# Nanobody variants against an Actinomycetota RNA methyltransferase

The target is an RNA methyltransferase from Actinomycetota: MAYDEDLAHRVRELLSGEQGVEEKPMFGGLAFLVDGNMAVVVSGQGGLMVRVRPEETAKLLSREHVAPMVMRGRQMRGWLRVSSAGLETKRQLRPWVSRGMDYARSLPPKERGYASRRGRRSS

The starting nanobody, numbered sequentially along its chain, is: QLQLVESGGGLVQAGGSMRLSCAASGFISNYAVGWHRQAPGKQRELVAKIAGGTTYYDDSVKGRFTISRDNTKNTVYLQMNSLKVEDTAVYYCAALALGSGVFREYWGQGTQVTVSS

Modelled complex:
Amino acid sequence: MAYDEDLAHRVRELLSGEQGVEEKPMFGGLAFLVDGNMAVVVSGQGGLMVRVRPEETAKLLSREHVAPMVMRGRQMRGWLRVSSAGLETKRQLRPWVSRGMDYARSLPPKERGYASRRGRRSS
Amino acid sequence: QLQLVESGGGLVQAGGSMRLSCAASGFISNYAVGWHRQAPGKQRELVAKIAGGTTYYDDSVKGRFTISRDNTKNTVYLQMNSLKVEDTAVYYCAALALGSGVFREYWGQGTQVTVSS
Repeated sequence: MAYDEDLAHRVRELLSGEQGVEEKPMFGGLAFLVDGNMAVVVSGQGGLMVRVRPEETAKLLSREHVAPMVMRGRQMRGWLRVSSAGLETKRQLRPWVSRGMDYARSLPPKERGYASRRGRRSS
Repeated sequence: QLQLVESGGGLVQAGGSMRLSCAASGFISNYAVGWHRQAPGKQRELVAKIAGGTTYYDDSVKGRFTISRDNTKNTVYLQMNSLKVEDTAVYYCAALALGSGVFREYWGQGTQVTVSS
């Protein structure tokens, strides 16, 4: 068992009416994608990774329970981590899930995601 | 597991200054560290945060409070100037890991700050 199944269930419930959503296990976590773009990841290390508009990253870091996503010593613009303490209720969880979904839906679709051959002449 | 211990609270007159310390049992530079406060009957609120060299302040304390970090002492400070009665609260420090490891919040036990008029 690599990720918080209760948090994953709660995210799934919030997304139950949404089109184009798929789940993919990724490095011990569970990613929720919309039209092939990652929106949120239930982390195997705890909490939720949330995709946000890159220009909003600094503003959102001012919120309680939020830290930058840092990989190999570098802050990843457009990604935040939210601790479980900030996700205990639906009122706390829903805004983060919605923010990740809203941003992911604003991106060009990637319906088959990675590994897909270029199947269209133009996009 | 990270342990956090706050100190430096007490009674101070309005207009005065006070410095809080948050001593960590681990390497504090690996964490985003925030100072939070909870006044009687109110929800706990983030006051200031330091993460990866960036600082943040709640609007109610901007220009009066300064968060800083001393990595050699594994300590985060909150310098509070021009204190107001409204700053009266229990102050807590909290830490969130910056890296890809276990991501959980660590909290101190809190220190009381009382500002008298």

Every structure and effect described here comes from a model that predicts the complex and scores its interface, not from measurement.

1. The first mutant is A51V, in the nanobody's CDR2, where alanine rests against the target's P68. It ranks better than the start and becomes the running best. Valine keeps the same partner, and its branched side chain probably covers more of the nonpolar proline ring.

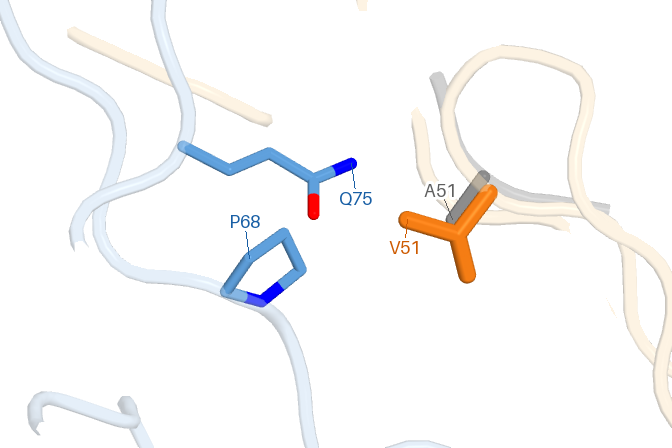
A51V near target P68 and Q75, with the old side chain in gray, the new one in orange and target residues in blue. Only one of the repeated predictions is pictured each time, with dashes for its possible hydrogen bonds; the description keeps to bonds found in a majority of the models.

2. Y56E replaces a CDR2 tyrosine that lies against L61 and S62 on a target helix. The mutant is predicted to bind far more weakly and is set aside. The model cannot place it reliably, so its contacts are unknown. A charged glutamate is likely a poor substitute for a broad ring beside a leucine.

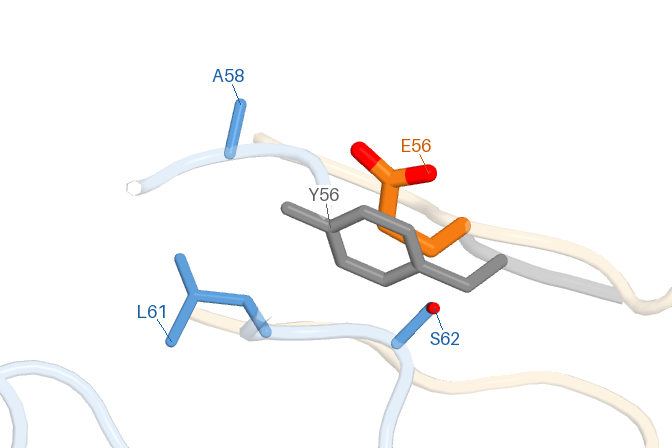
Y56E beside target A58, L61 and S62.

3. G99E/F103Y alters CDR3. The backbone of G99 hydrogen-bonds to target R81, while F103 makes a backbone-to-backbone hydrogen bond with target Q45 and nestles among G46, A67, R81, V82 and S83. The pair ranks far worse than the running best. No dependable binding pose emerges. Lost glycine flexibility or a poorly accommodated tyrosine hydroxyl could each be responsible.

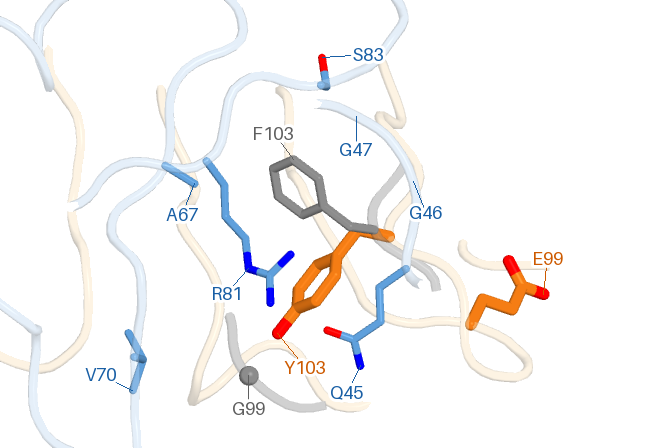
G99E/F103Y with target residues including Q45, A67, R81 and S83.

4. L98W/F103Q changes the same phenylalanine along with CDR3's L98, which touches target P68. Together they are predicted to diminish binding. W98 spreads over target A67, P68 and V70. Q103 keeps the backbone bond to Q45 and adds a hydrogen bond to R81, but loses A67 and V82. The added contacts may not repay the loss of a nonpolar ring, though the tryptophan could carry a cost too.

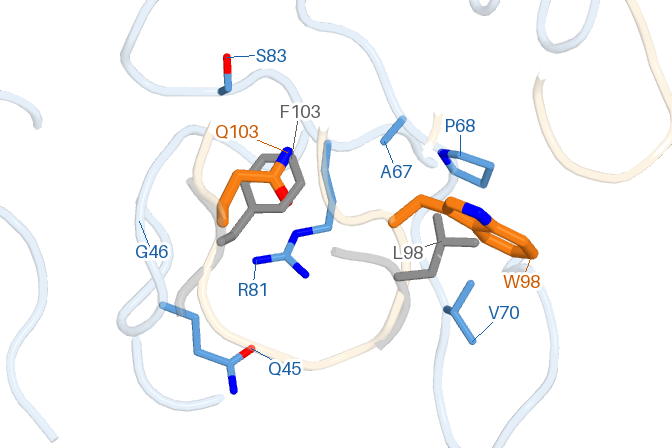
L98W/F103Q with target residues including Q45, A67, P68, V70 and R81.

5. G99P/F103V returns to the glycine that bonds to target R81 and the phenylalanine seated by A67 and V82. This mutant is predicted to destabilize the complex severely, and its placement is uncertain. Proline restricts the backbone and lacks an amide hydrogen, while valine fills much less space than phenylalanine, so either might unseat CDR3.

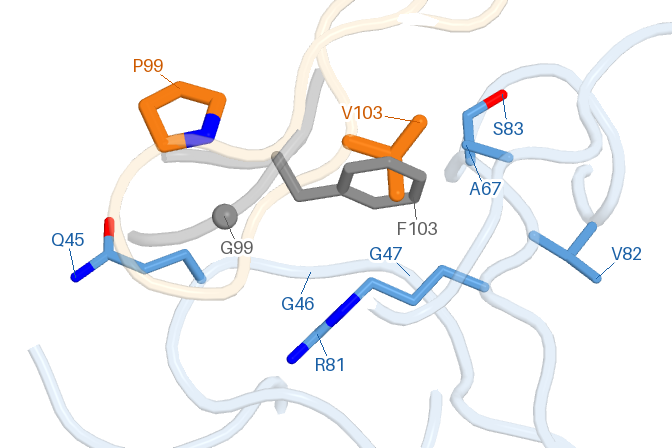
G99P/F103V with target residues including Q45, A67, R81 and V82.

6. L98F/F103D puts a ring in place of the leucine next to target P68, and an acid in place of the phenylalanine next to A67 and R81. It ranks far worse, leaving A51V alone as the running best. The nanobody shifts: F98 only grazes target A67, and D103 hydrogen-bonds to S84 and the G47 backbone while losing the bond to Q45. These new polar contacts seem unable to replace the original fit.

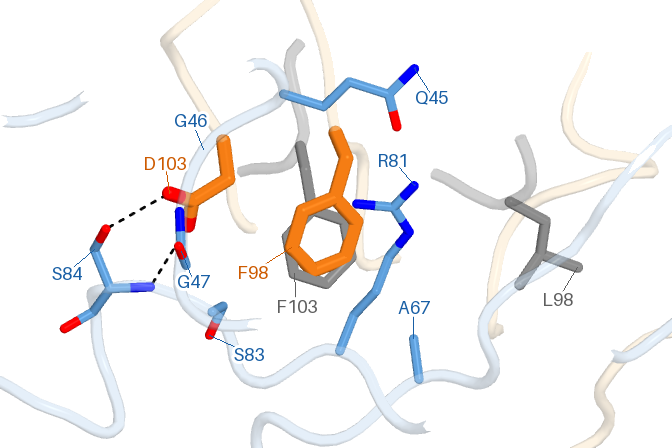
L98F/F103D with target residues including G46, G47, A67, S83 and S84.

7. G52L/G101N gives side chains to two glycines. G52 in CDR2 has no consistent target contact, and G101 in CDR3 just brushes target Q45. Predicted binding is weaker, and neither substitution is kept. L52 reaches target P68 and Q75, while N101 lightly touches Q45 and R81. The contacts do not explain the decline; one of the loops may need glycine's backbone freedom.

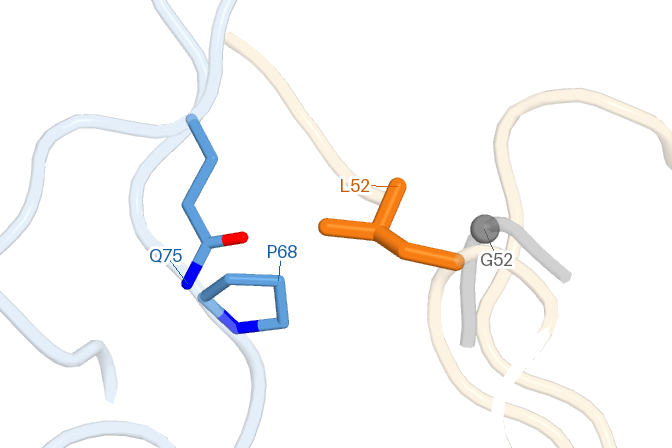
G52L beside target P68 and Q75.

8. A32T/L98F changes a CDR1 alanine that skims target A67 and the leucine that meets P68. The pair is predicted to boost binding and joins A51V in the running best. T32 lightly touches target V66, A67 and P68, and F98 lies against Q45 and R81. Nanobody Y56 gains a hydrogen bond to the target's A58 backbone, although H36 and L46 lose touch with target E64. An aromatic ring can pair favorably with arginine, which may help here, but neither substitution is tested alone.

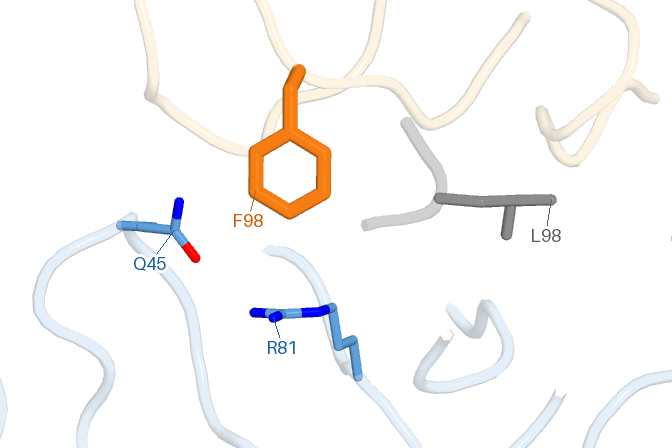
L98F with target Q45 and R81, the old nanobody superimposed on the new pose.

9. L96Y enlarges a CDR3 leucine that sits against target H65, V66 and A67. The result ranks far worse than the running best. With no trustworthy pose to inspect, a reasonable guess is that this spot along the target chain has too little room for a long, rigid tyrosine.

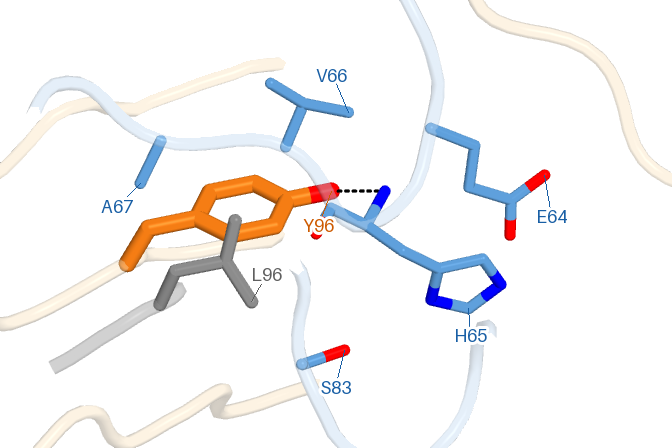
L96Y with target E64, H65, V66, A67 and S83.

10. V33T/F98Y adds a hydroxyl at two places: CDR1's V33, which has no regular partner on the target, and F98, which rests on target Q45 and R81. The mutant is predicted to bind more weakly and is dropped. Y98 moves over to target A67, P68 and V70, and nanobody H36 regains its bond to E64. Leaving R81 may be costly, or threonine may disturb the nanobody's own packing.

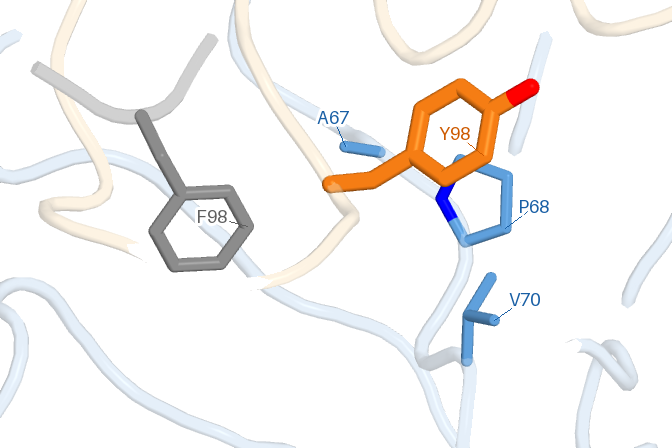
F98Y with target A67, P68 and V70, the old nanobody superimposed on the new pose.

11. T32V/A97G replaces the threonine in glancing contact with target V66, A67 and P68, and trims a CDR3 alanine with no lasting target contact. This combination is predicted to stabilize the complex and becomes the running best, retaining V51 and F98. V32 settles against target A67, V51 reaches L61, and H36 hydrogen-bonds to E64 again. Valine plausibly suits the nonpolar A67 better than threonine does, and glycine may let CDR3 adjust, but their shares cannot be separated.

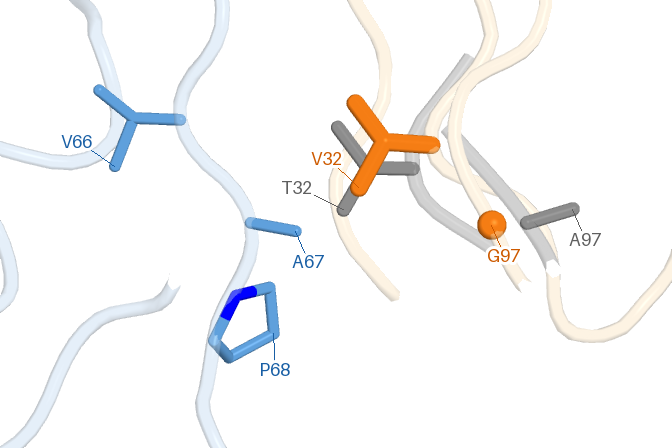
T32V/A97G with target V66, A67 and P68.

12. K49Y/G101S changes a CDR2 lysine that touches target S62 and hydrogen-bonds to the backbone at L61, R63 and V66, plus a glycine whose backbone now bonds to target Q45. It ranks far worse, and the model finds no convincing arrangement. Lysine's ammonium group can serve several carbonyl oxygens at once, which tyrosine cannot. That loss is a likely cause, although the serine may contribute.

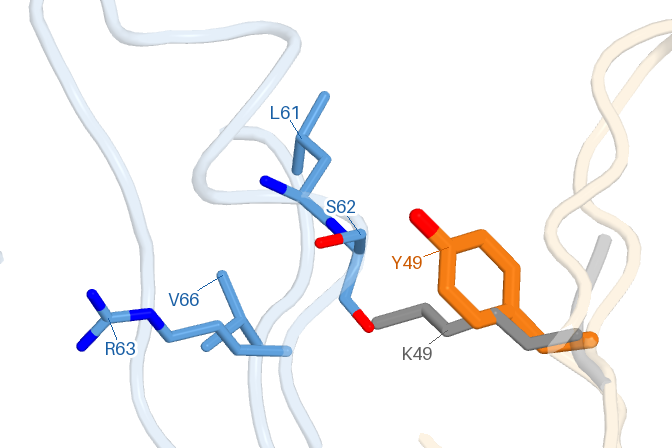
K49Y with target L61, S62, R63 and V66, the mutant superimposed on the earlier design's pose.

13. F98Y now comes alone, adding a hydroxyl to the ring that contacts target Q45 and R81. It is predicted to diminish binding, so phenylalanine stays. Tyrosine keeps both partners and even adds a hydrogen bond to R81, so the contacts offer no clear explanation. Perhaps the bond does not repay the cost of taking the hydroxyl out of water.

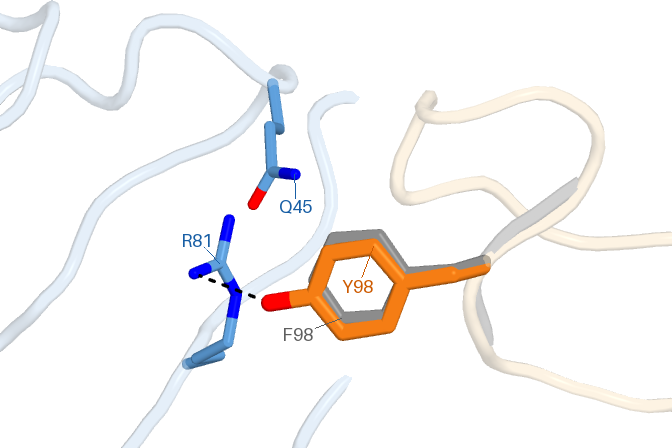
F98Y beside target Q45 and R81.

14. Y56T/E105F alters both CDR2 and CDR3. Y56 bonds to the target's A58 backbone and covers L61 and S62, while E105 hydrogen-bonds to target H65 and S83 and touches A85. The mutant is predicted to bind far more weakly than the running best, with no reliable pose. Threonine probably lacks tyrosine's reach, and phenylalanine cannot make glutamate's hydrogen bonds; either loss could matter.

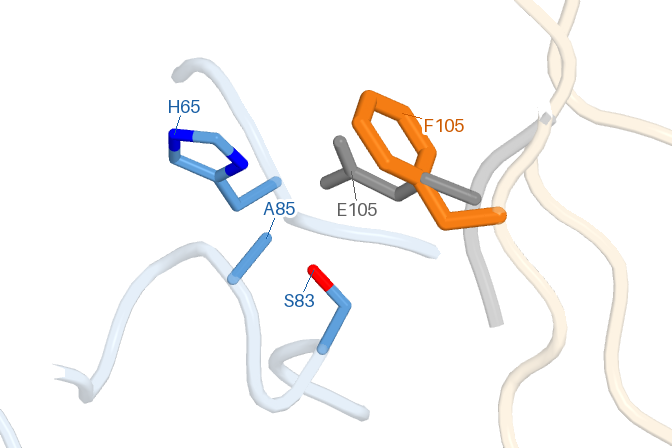
E105F with target H65, S83 and A85, the mutant superimposed on the earlier design's pose.

15. F103T is a lone substitution of the residue that bonds to the target's Q45 backbone and lies against A67, R81 and S83. It ranks far worse. T103 preserves the backbone bond, touches S83 and hydrogen-bonds to R81, but loses A67. Nanobody F98 also leaves Q45 and R81 for A67, P68 and V70, suggesting that the ring at 103 both fills its own site and helps position its neighbor.

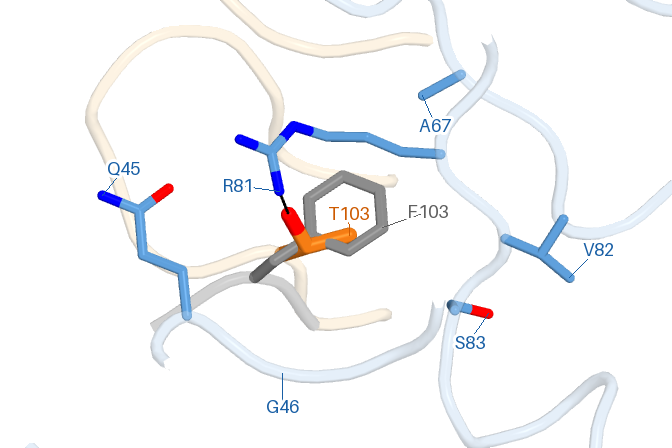
F103T with target Q45, G46, A67, R81, V82 and S83.

16. Y56W/L96M makes two conservative changes, to the tyrosine on target A58, L61 and S62 and the leucine on H65, V66 and A67. The pair is predicted to destabilize the complex greatly and is not kept. W56 retains only S62, M96 loses A67, and nanobody V51 no longer reaches target L61. Shape appears to matter at one or both positions, beyond simply being aromatic or hydrophobic.

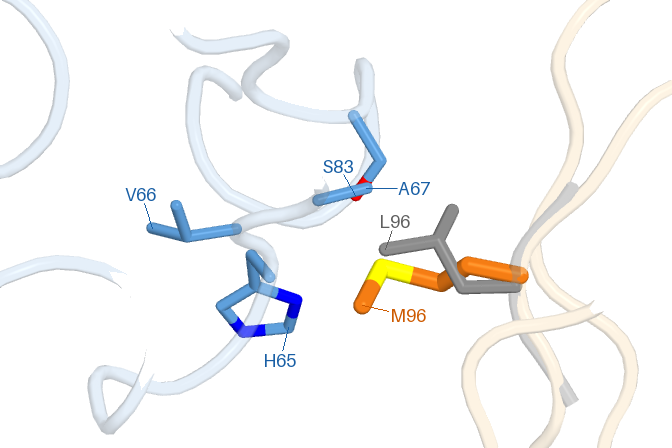
L96M with target H65, V66, A67 and S83.

17. K49L swaps leucine for the lysine that touches target S62 and bonds to the backbone at L61, R63 and V66. Predicted binding is far weaker, and the nanobody cannot be placed with confidence. Leucine's side chain donates no hydrogen bonds, so this isolated change supports the idea that the lysine's charged tip anchors the interface.

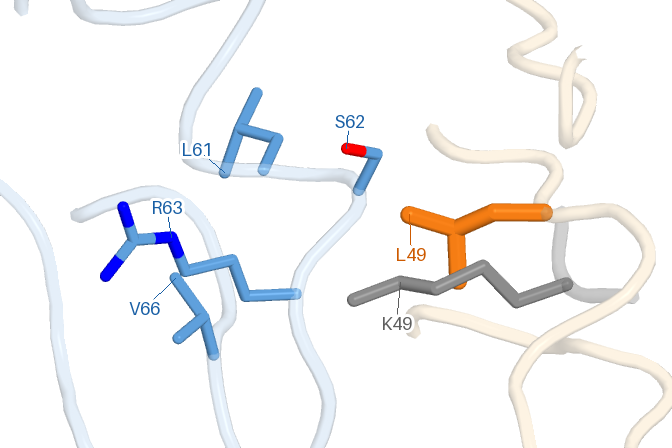
K49L with target L61, S62, R63 and V66.

The best design overall is mutant 11, which differs from the start by A32V/A51V/A97G/L98F. It ranks far better than the start, and its interface is predicted with confidence.

Its sequence is: QLQLVESGGGLVQAGGSMRLSCAASGFISNYVVGWHRQAPGKQRELVAKIVGGTTYYDDSVKGRFTISRDNTKNTVYLQMNSLKVEDTAVYYCAALGFGSGVFREYWGQGTQVTVSS

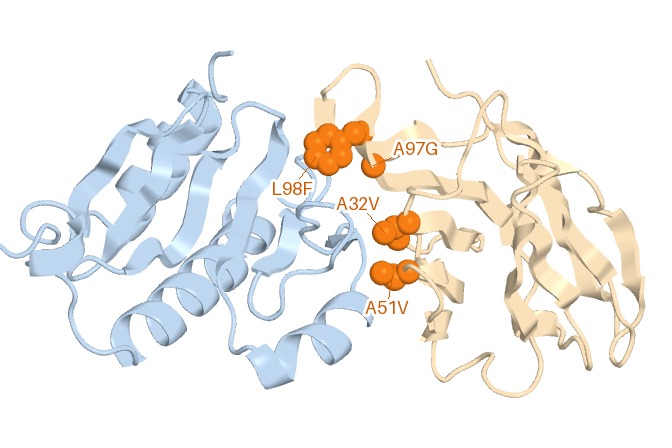
The whole final complex, with the target in pale blue, the nanobody in pale orange and the side chains that differ from the start as orange spheres.

The predictions favor a binder that combines polar anchors with closely fitted nonpolar side chains. The clearest evidence concerns nanobody positions 49, 56, 96 and 103, where single substitutions each rank far worse. Position 49 favors lysine, bonded to the target backbone at L61, R63 and V66. Position 56 favors tyrosine, which covers target L61 and S62 and bonds to A58. Leucine suits position 96, against target H65 through A67, and phenylalanine suits 103, among A67, R81 and S83. Every mutant that replaces F103 ranks worse.

Around this core, the predictions favor modest nonpolar additions: valine at 51 against target P68, and phenylalanine over tyrosine at 98 against Q45 and R81. Valine at 32 and glycine at 97 are favored as a pair. Glutamate at 105, bonded to target H65 and S83, and the glycines at 52, 99 and 101 look worth keeping, although they are only changed alongside other residues. Framework residues H36 and L46 meet target E64 but are never varied.

The changes to avoid are removing the lysine's charged tip, putting small or polar side chains in place of the rings at 56 and 103, and placing a bulky ring at 96. Extra contacts alone are a poor guide, since several mutants gain a hydrogen bond to target R81 and are still predicted to bind more weakly.